Mutating a helical minibinder against a bacterial anti-sigma factor antagonist

An arginine on a loop is the most distinctive residue of this site on the target, a bacterial anti-sigma factor antagonist. It sits beside a largely nonpolar patch formed by helices. Nothing was measured in a lab, so every structure and outcome here is a computed prediction.

Target sequence: MEIRRSDEGTQVTLSVKGEIEVYSLPEFSRQVEALLDGPATVVLDLEALDYIDSSGLGFLVTLHERMERQGQRLILANLRSHVTRVFKITRLDQILDIRSGNEASTGA

Starting binder: MTKEERVKIRIIKLMAKMKRELPRSDFNLLSIMEFYAIQAAINPKKRKTYLKYLEDVYEHVKDNPALLAVHKETLAIVYELL

Co-folded model of the target and the binder:
Amino acid sequence: MEIRRSDEGTQVTLSVKGEIEVYSLPEFSRQVEALLDGPATVVLDLEALDYIDSSGLGFLVTLHERMERQGQRLILANLRSHVTRVFKITRLDQILDIRSGNEASTGA
Amino acid sequence: MTKEERVKIRIIKLMAKMKRELPRSDFNLLSIMEFYAIQAAINPKKRKTYLKYLEDVYEHVKDNPALLAVHKETLAIVYELL
């Protein structure tokens, strides 16, 4: 798993390549949790995300709740179609702010 | 160890075993079943809701005998909390 950070004003984008799962989650968690109580908006660019397991899904739910309490906004952008289906079947698309590439750029 | 925690651990062990035995094309449905089962186990207030969502996964696995067997076993484990 590789993570790249890009800062744009009050928004931070983390671009994730590879997999978010039980073995990679500690590093992913560390980088995302460093942004709590920081930027107004955190965008996870998931265009290069190939797979997410149940531990990754559970973390994103917890992260969303923590960011809401801090007044921060979490956006999941550019999900690949097979990963998007996981969020739809788990109904997490009803909780999490999931956007296509053009939607994420206009919401800033 | 609580009953809920034992159920959670049993689900995790089942899914780890299945990931060793089943093709990677099945991993998304395994992860979905695991997510719903664990949420049903650890969240008593939403247990019925997540259990219903887990039951609804039947529509995605009914034509795959290996995944259907995992689905039935996952439900049986979660039902112990009722």

The binder's second helix lay across the site, and its third reached that arginine, the target's Arg91. Each variant was made from the best design so far, the incumbent, and compared with it.

The first mutation was Asn28Asp, in the binder's second helix, where the asparagine rested against target Val86. The predicted hold on the target was much stronger, and the variant became the incumbent. Asp28 kept that contact and added a hydrogen bond to target His82. The bond may have helped, as may a negative charge near target Arg85.

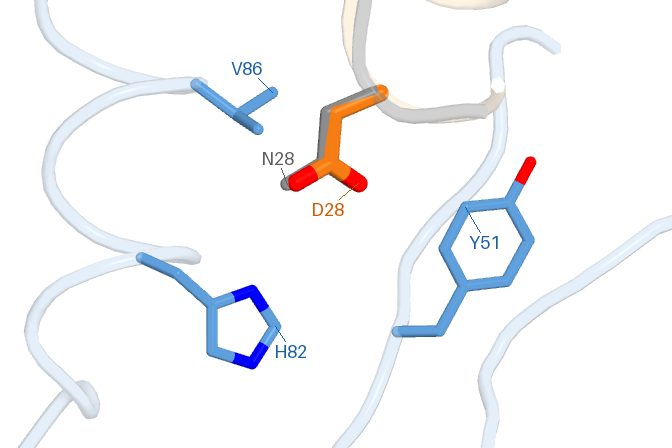
Asn28Asp with target Tyr51, His82 and Val86; in close-ups the old side chain is gray, the new one orange and target residues blue. Dashes in these pictures mark polar contacts in a single prediction; only those that persist from model to model count as bonds in the text.

Next came Ser31Asn with Tyr53Asn. Ser31 hydrogen-bonded to target Tyr51 and touched Asp53, while the binder's Tyr53, in the third helix, leaned on target Arg91. The computed verdict was beneficial, and both were carried forward. Asn31 kept the serine's contacts and also bonded to the backbone of target Ile52. Asn53 hydrogen-bonded to Arg91, while binder Tyr36 lost its bond to that arginine. Amides plausibly suit these polar edges, though neither mutation can be credited alone.

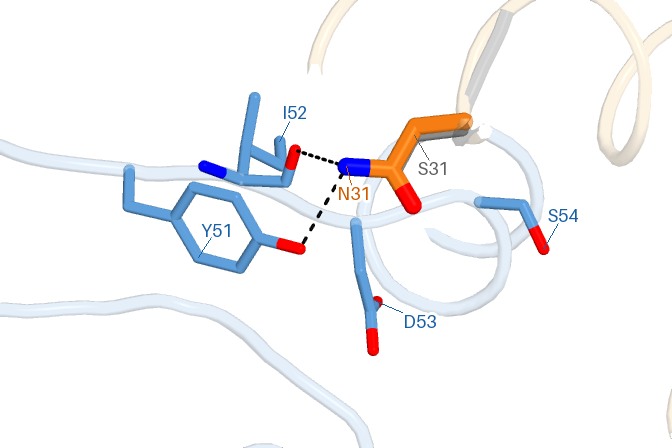
Ser31Asn with target Tyr51, Ile52, Asp53 and Ser54.

Leu29Thr replaced a second-helix leucine that only grazed target Arg85 and Ile89. It lowered predicted affinity and was dropped. Thr29 made no lasting contact, and binder Phe27 came off target Tyr51. Threonine favors helices less than leucine does, which may matter more than the faint contacts lost.

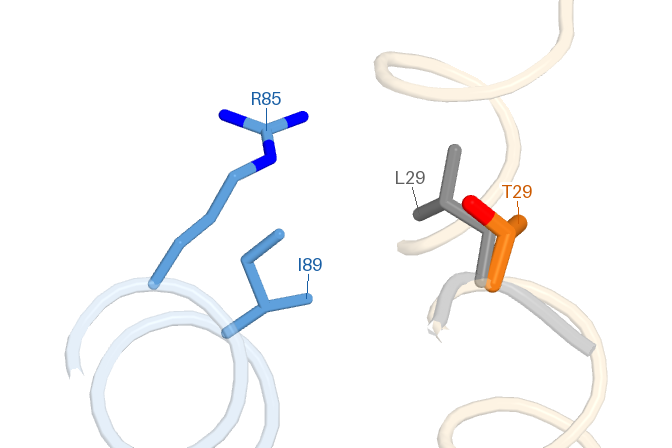
Leu29Thr with target Arg85 and Ile89.

Ile32Val and Phe35His changed the middle of the same helix. Ile32 lay against target Val86, Ile89 and Thr90, and Phe35 nestled among Ser54, Leu57, Gly58, Val61, Thr90 and Leu92. Modelled affinity trailed the incumbent's by a wide margin. Val32 no longer reached Val86, and His35 retained only Leu57 and Thr90. A shorter side chain and a more polar ring probably left the nonpolar patch poorly filled.

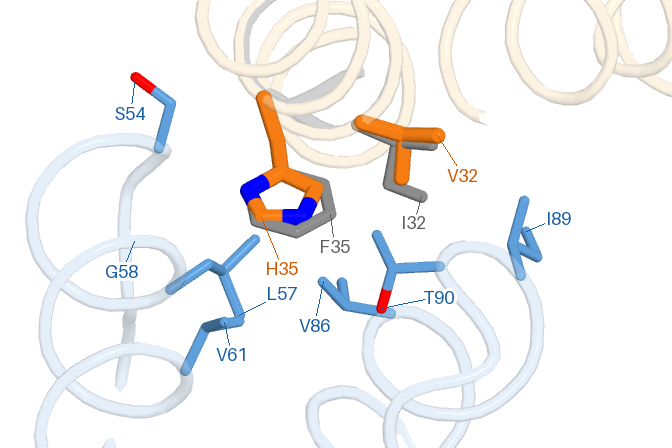
Phe35His and Ile32Val with target Ser54, Leu57, Gly58, Val61, Val86, Ile89 and Thr90.

Ala41Val altered a second-helix residue with no stable target contact. The binder was predicted to bind no differently, so the incumbent stayed. Valine did not engage the target either.

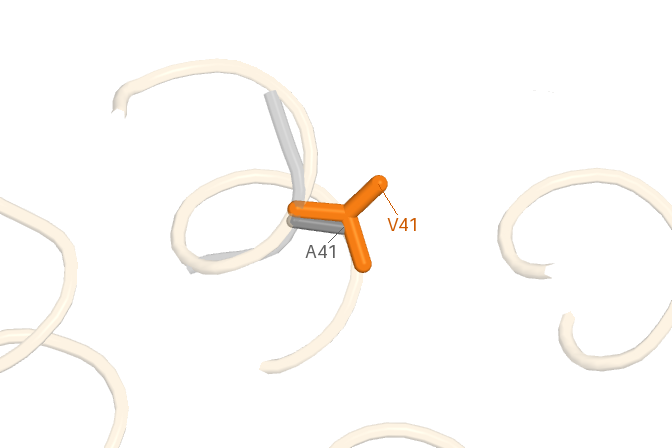
Ala41Val, with no target residue close enough to be drawn.

Tyr36Leu, also in the second helix, removed a ring that touched target Ile89 and Thr90 and hydrogen-bonded to their backbone. The modelled hold was stronger, and this became the incumbent. Leu36 touched only Thr90. Binder Asp56 now pressed against target Arg91, and binder Lys52 came near that like charge. The binder also lost Arg24's salt bridge to target Glu19, Phe27's contact with Tyr51 and Asn31's bond to Ile52. These contacts do not readily explain the gain.

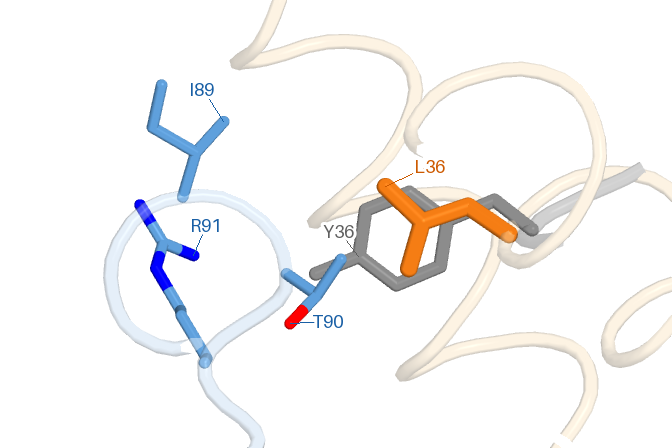
Tyr36Leu with target Ile89, Thr90 and Arg91.

Asn31Tyr with Phe35Trp enlarged two side chains. Asn31 had bonded to target Tyr51 and touched Asp53, while Phe35 filled its pocket and made a backbone hydrogen bond to target Ser54. The computed effect was strongly detrimental. Tyr31 touched both partners without the hydrogen bond, Trp35 lost the Ser54 bond and the Gly58 contact, and binder Lys46 lost its salt bridge to target Glu65. Either larger ring may have kept the helix from seating closely.

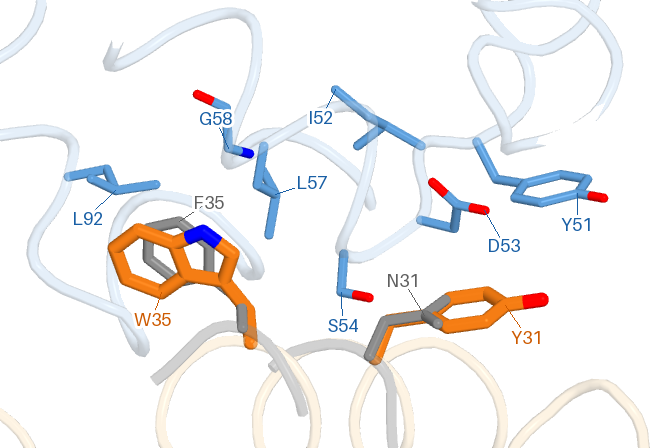
Phe35Trp and Asn31Tyr with target Tyr51, Ile52, Asp53, Ser54, Leu57, Gly58 and Leu92.

Leu29Glu was paired with Ile38Val. Leu29 skimmed target Arg85 and Ile89, and Ile38, further along the helix, brushed Ser54. Predicted affinity stayed at baseline, and neither was kept. Glu29 formed a salt bridge with Arg85, while Val38 had no persistent contact. Exposed salt bridges often add little, because water competes for both charges.

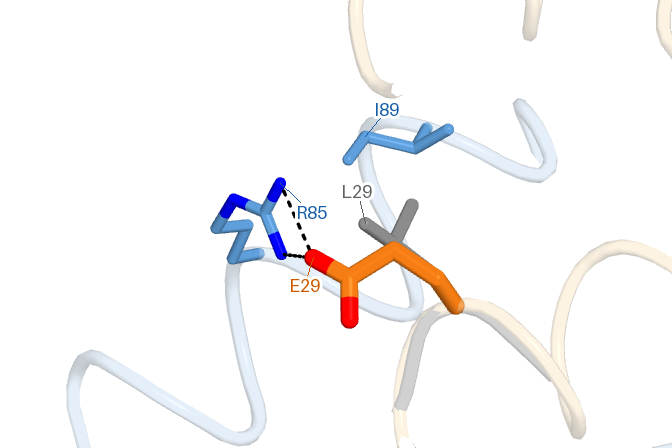
Leu29Glu with target Arg85 and Ile89.

Ile32Phe came with Lys52Glu. Ile32 sat on target Val86, Ile89 and Thr90, and Lys52, in the third helix, lay near target Arg91. Expected affinity fell short of the incumbent's. Phe32 reached further, to target Ile52, Leu57, Phe87 and Leu92, but left Ile89, and binder Phe35 lost its Ser54 bond and Thr90 contact. Glu52 found no steady partner. The new ring may have crowded Phe35, though the pairing leaves the cause uncertain.

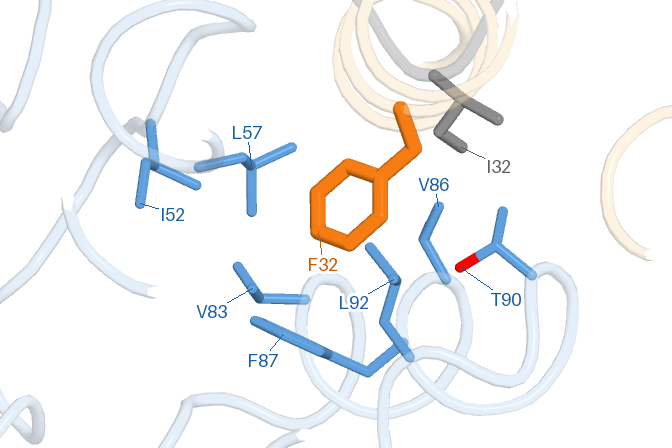
Ile32Phe with target Ile52, Leu57, Val83, Val86, Phe87, Thr90 and Leu92.

Leu29Asp and Tyr50Trp changed the leucine near target Arg85 and Ile89 and a third-helix tyrosine that grazed target Val61 and Ile95. Modelled binding was about the same, and the incumbent stood. Asp29 formed a salt bridge with Arg85, and Trp50 settled against Ile95, with no net benefit from these peripheral contacts. Aspartate also favors helices poorly, so helix preference alone is a doubtful explanation for the earlier threonine result.

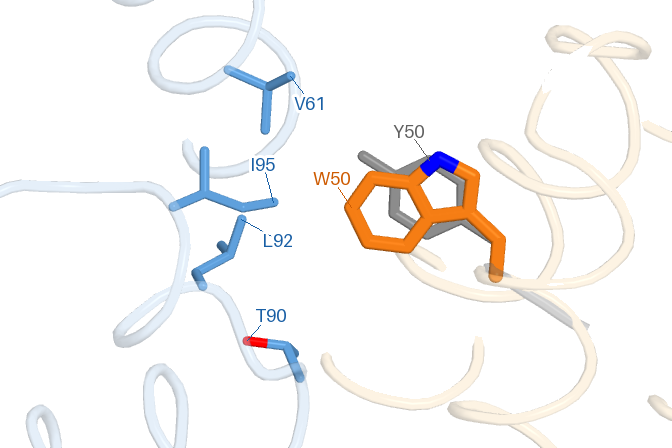
Tyr50Trp with target Val61, Thr90, Leu92 and Ile95.

Lys19Phe changed a first-helix residue in faint contact with target Tyr51 and Asp53. The predicted hold was unchanged. Phe19 merely brushed Tyr51, and hydrogen bonds to target Ser54 shifted from binder Phe35 to Asn31 and Glu34. Position 19 was probably too remote for a ring to help.

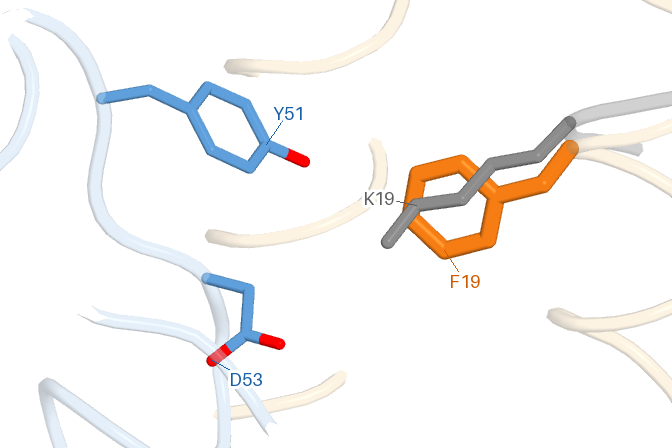
Lys19Phe with target Tyr51 and Asp53.

Asp28His replaced the aspartate, which in this incumbent touched target Val86 but no longer bonded to His82. The computed effect was inconsequential. His28 only skimmed target Arg85 and Val86, suggesting that neither a negative charge nor firm packing was required here.

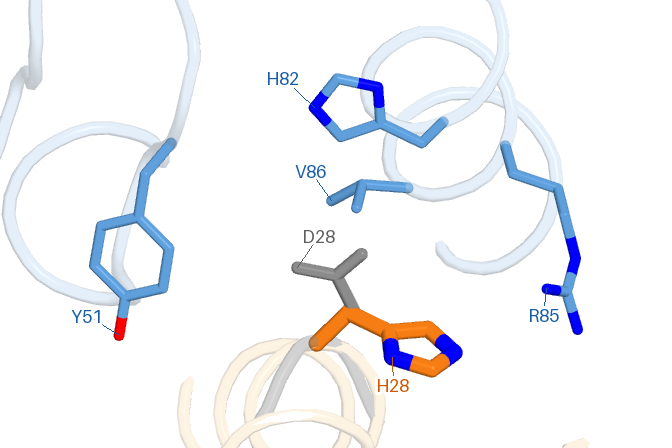
Asp28His with target Tyr51, His82, Arg85 and Val86.

Ile32Glu put a charge in place of the isoleucine lying on target Val86, Ile89 and Thr90. It sharply lowered predicted affinity, and the binder could no longer be placed reliably on the target. Burying a carboxylate against that largely nonpolar surface would be costly, which is the likely reason.

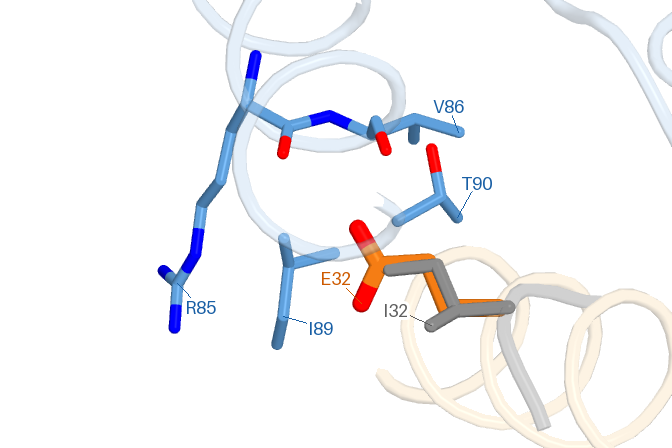
Ile32Glu with target Arg85, Val86, Ile89 and Thr90.

Ile32Gln, at the same position, was combined with His60Tyr, whose third-helix histidine touched target Ile89. Modelled affinity was far below the incumbent's. Both new residues kept the old partners, so the list of contacts does not explain the drop. A buried polar amide at 32 would fit the glutamate result, but Tyr60 may have contributed.

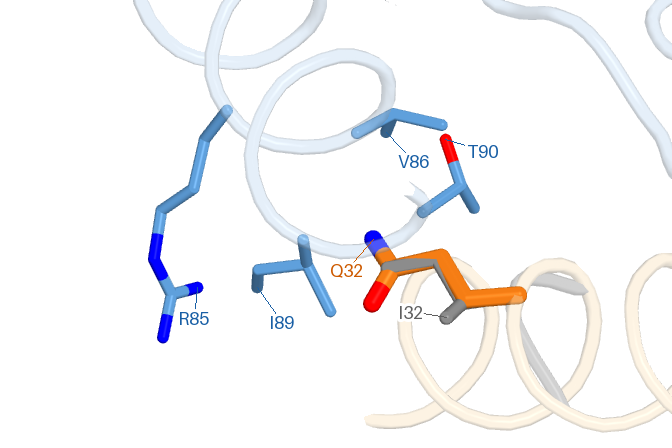
Ile32Gln with target Arg85, Val86, Ile89 and Thr90.

Asp28Gln again replaced the aspartate resting on target Val86. The variant was expected to bind no differently and was not kept. Gln28 held on to Val86 and hydrogen-bonded to target Arg85 and the His82 backbone. Since aspartate, histidine and glutamine performed alike, contacts leave the early gain over asparagine only partly explained.

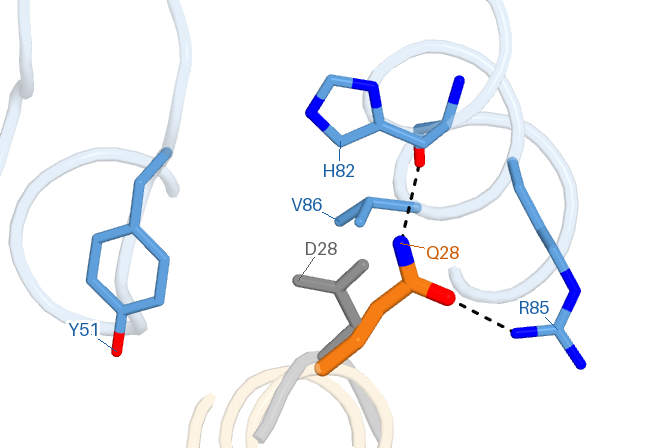
Asp28Gln with target Tyr51, His82, Arg85 and Val86.

Leu29Phe was combined with Phe35Asp. Leu29 grazed target Arg85 and Ile89, whereas Phe35 filled the pocket around target Leu57, Val61 and Leu92. The predicted hold was much weaker, and no dependable bound arrangement emerged. Swapping a buried ring for a small charged group is the likelier cause, although the two mutations were not separated.

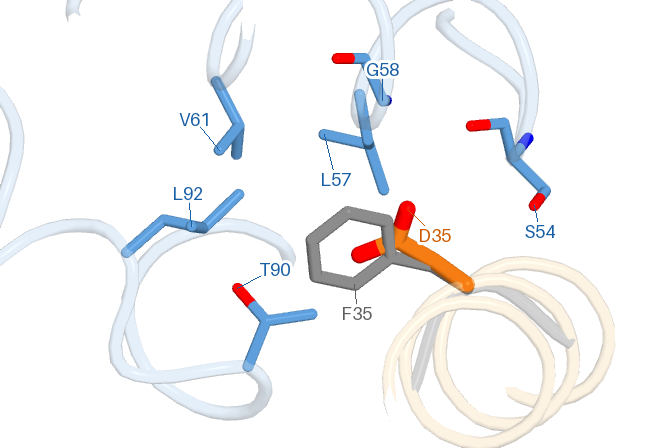
Phe35Asp, with the variant laid onto the earlier design's pose, and target Ser54, Leu57, Gly58, Val61, Thr90 and Leu92.

The best design overall carried Asn28Asp, Ser31Asn, Tyr36Leu and Tyr53Asn. It was predicted to bind far better than the start, with a confidently modelled interface.

Final binder: MTKEERVKIRIIKLMAKMKRELPRSDFDLLNIMEFLAIQAAINPKKRKTYLKNLEDVYEHVKDNPALLAVHKETLAIVYELL

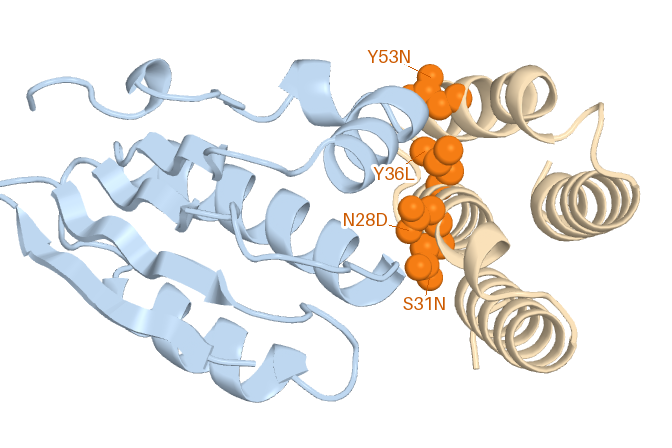
The whole final complex, with the target pale blue, the binder pale orange and side chains that differ from the start as orange spheres.

For this target, the predictions favor a snug nonpolar core on the binder's second helix. Ile32 covers target Val86, Ile89 and Thr90, and Phe35 fills the pocket lined by Leu57, Gly58, Val61 and Leu92. Beside them, leucine is preferred to tyrosine at binder position 36. At the edges they favor polar side chains: Asp, His or Gln at 28, Asn31 facing target Tyr51, and Asn53 joining Asp56 at target Arg91. The two asparagines were only introduced together.

The predictions argue against charge at binder position 32 and threonine at 29. Every variant that shrank, enlarged or added polarity to 32 or 35 fared worse, though most carried a second mutation. Extra peripheral contacts, including salt bridges to target Arg85, brought no predicted gain.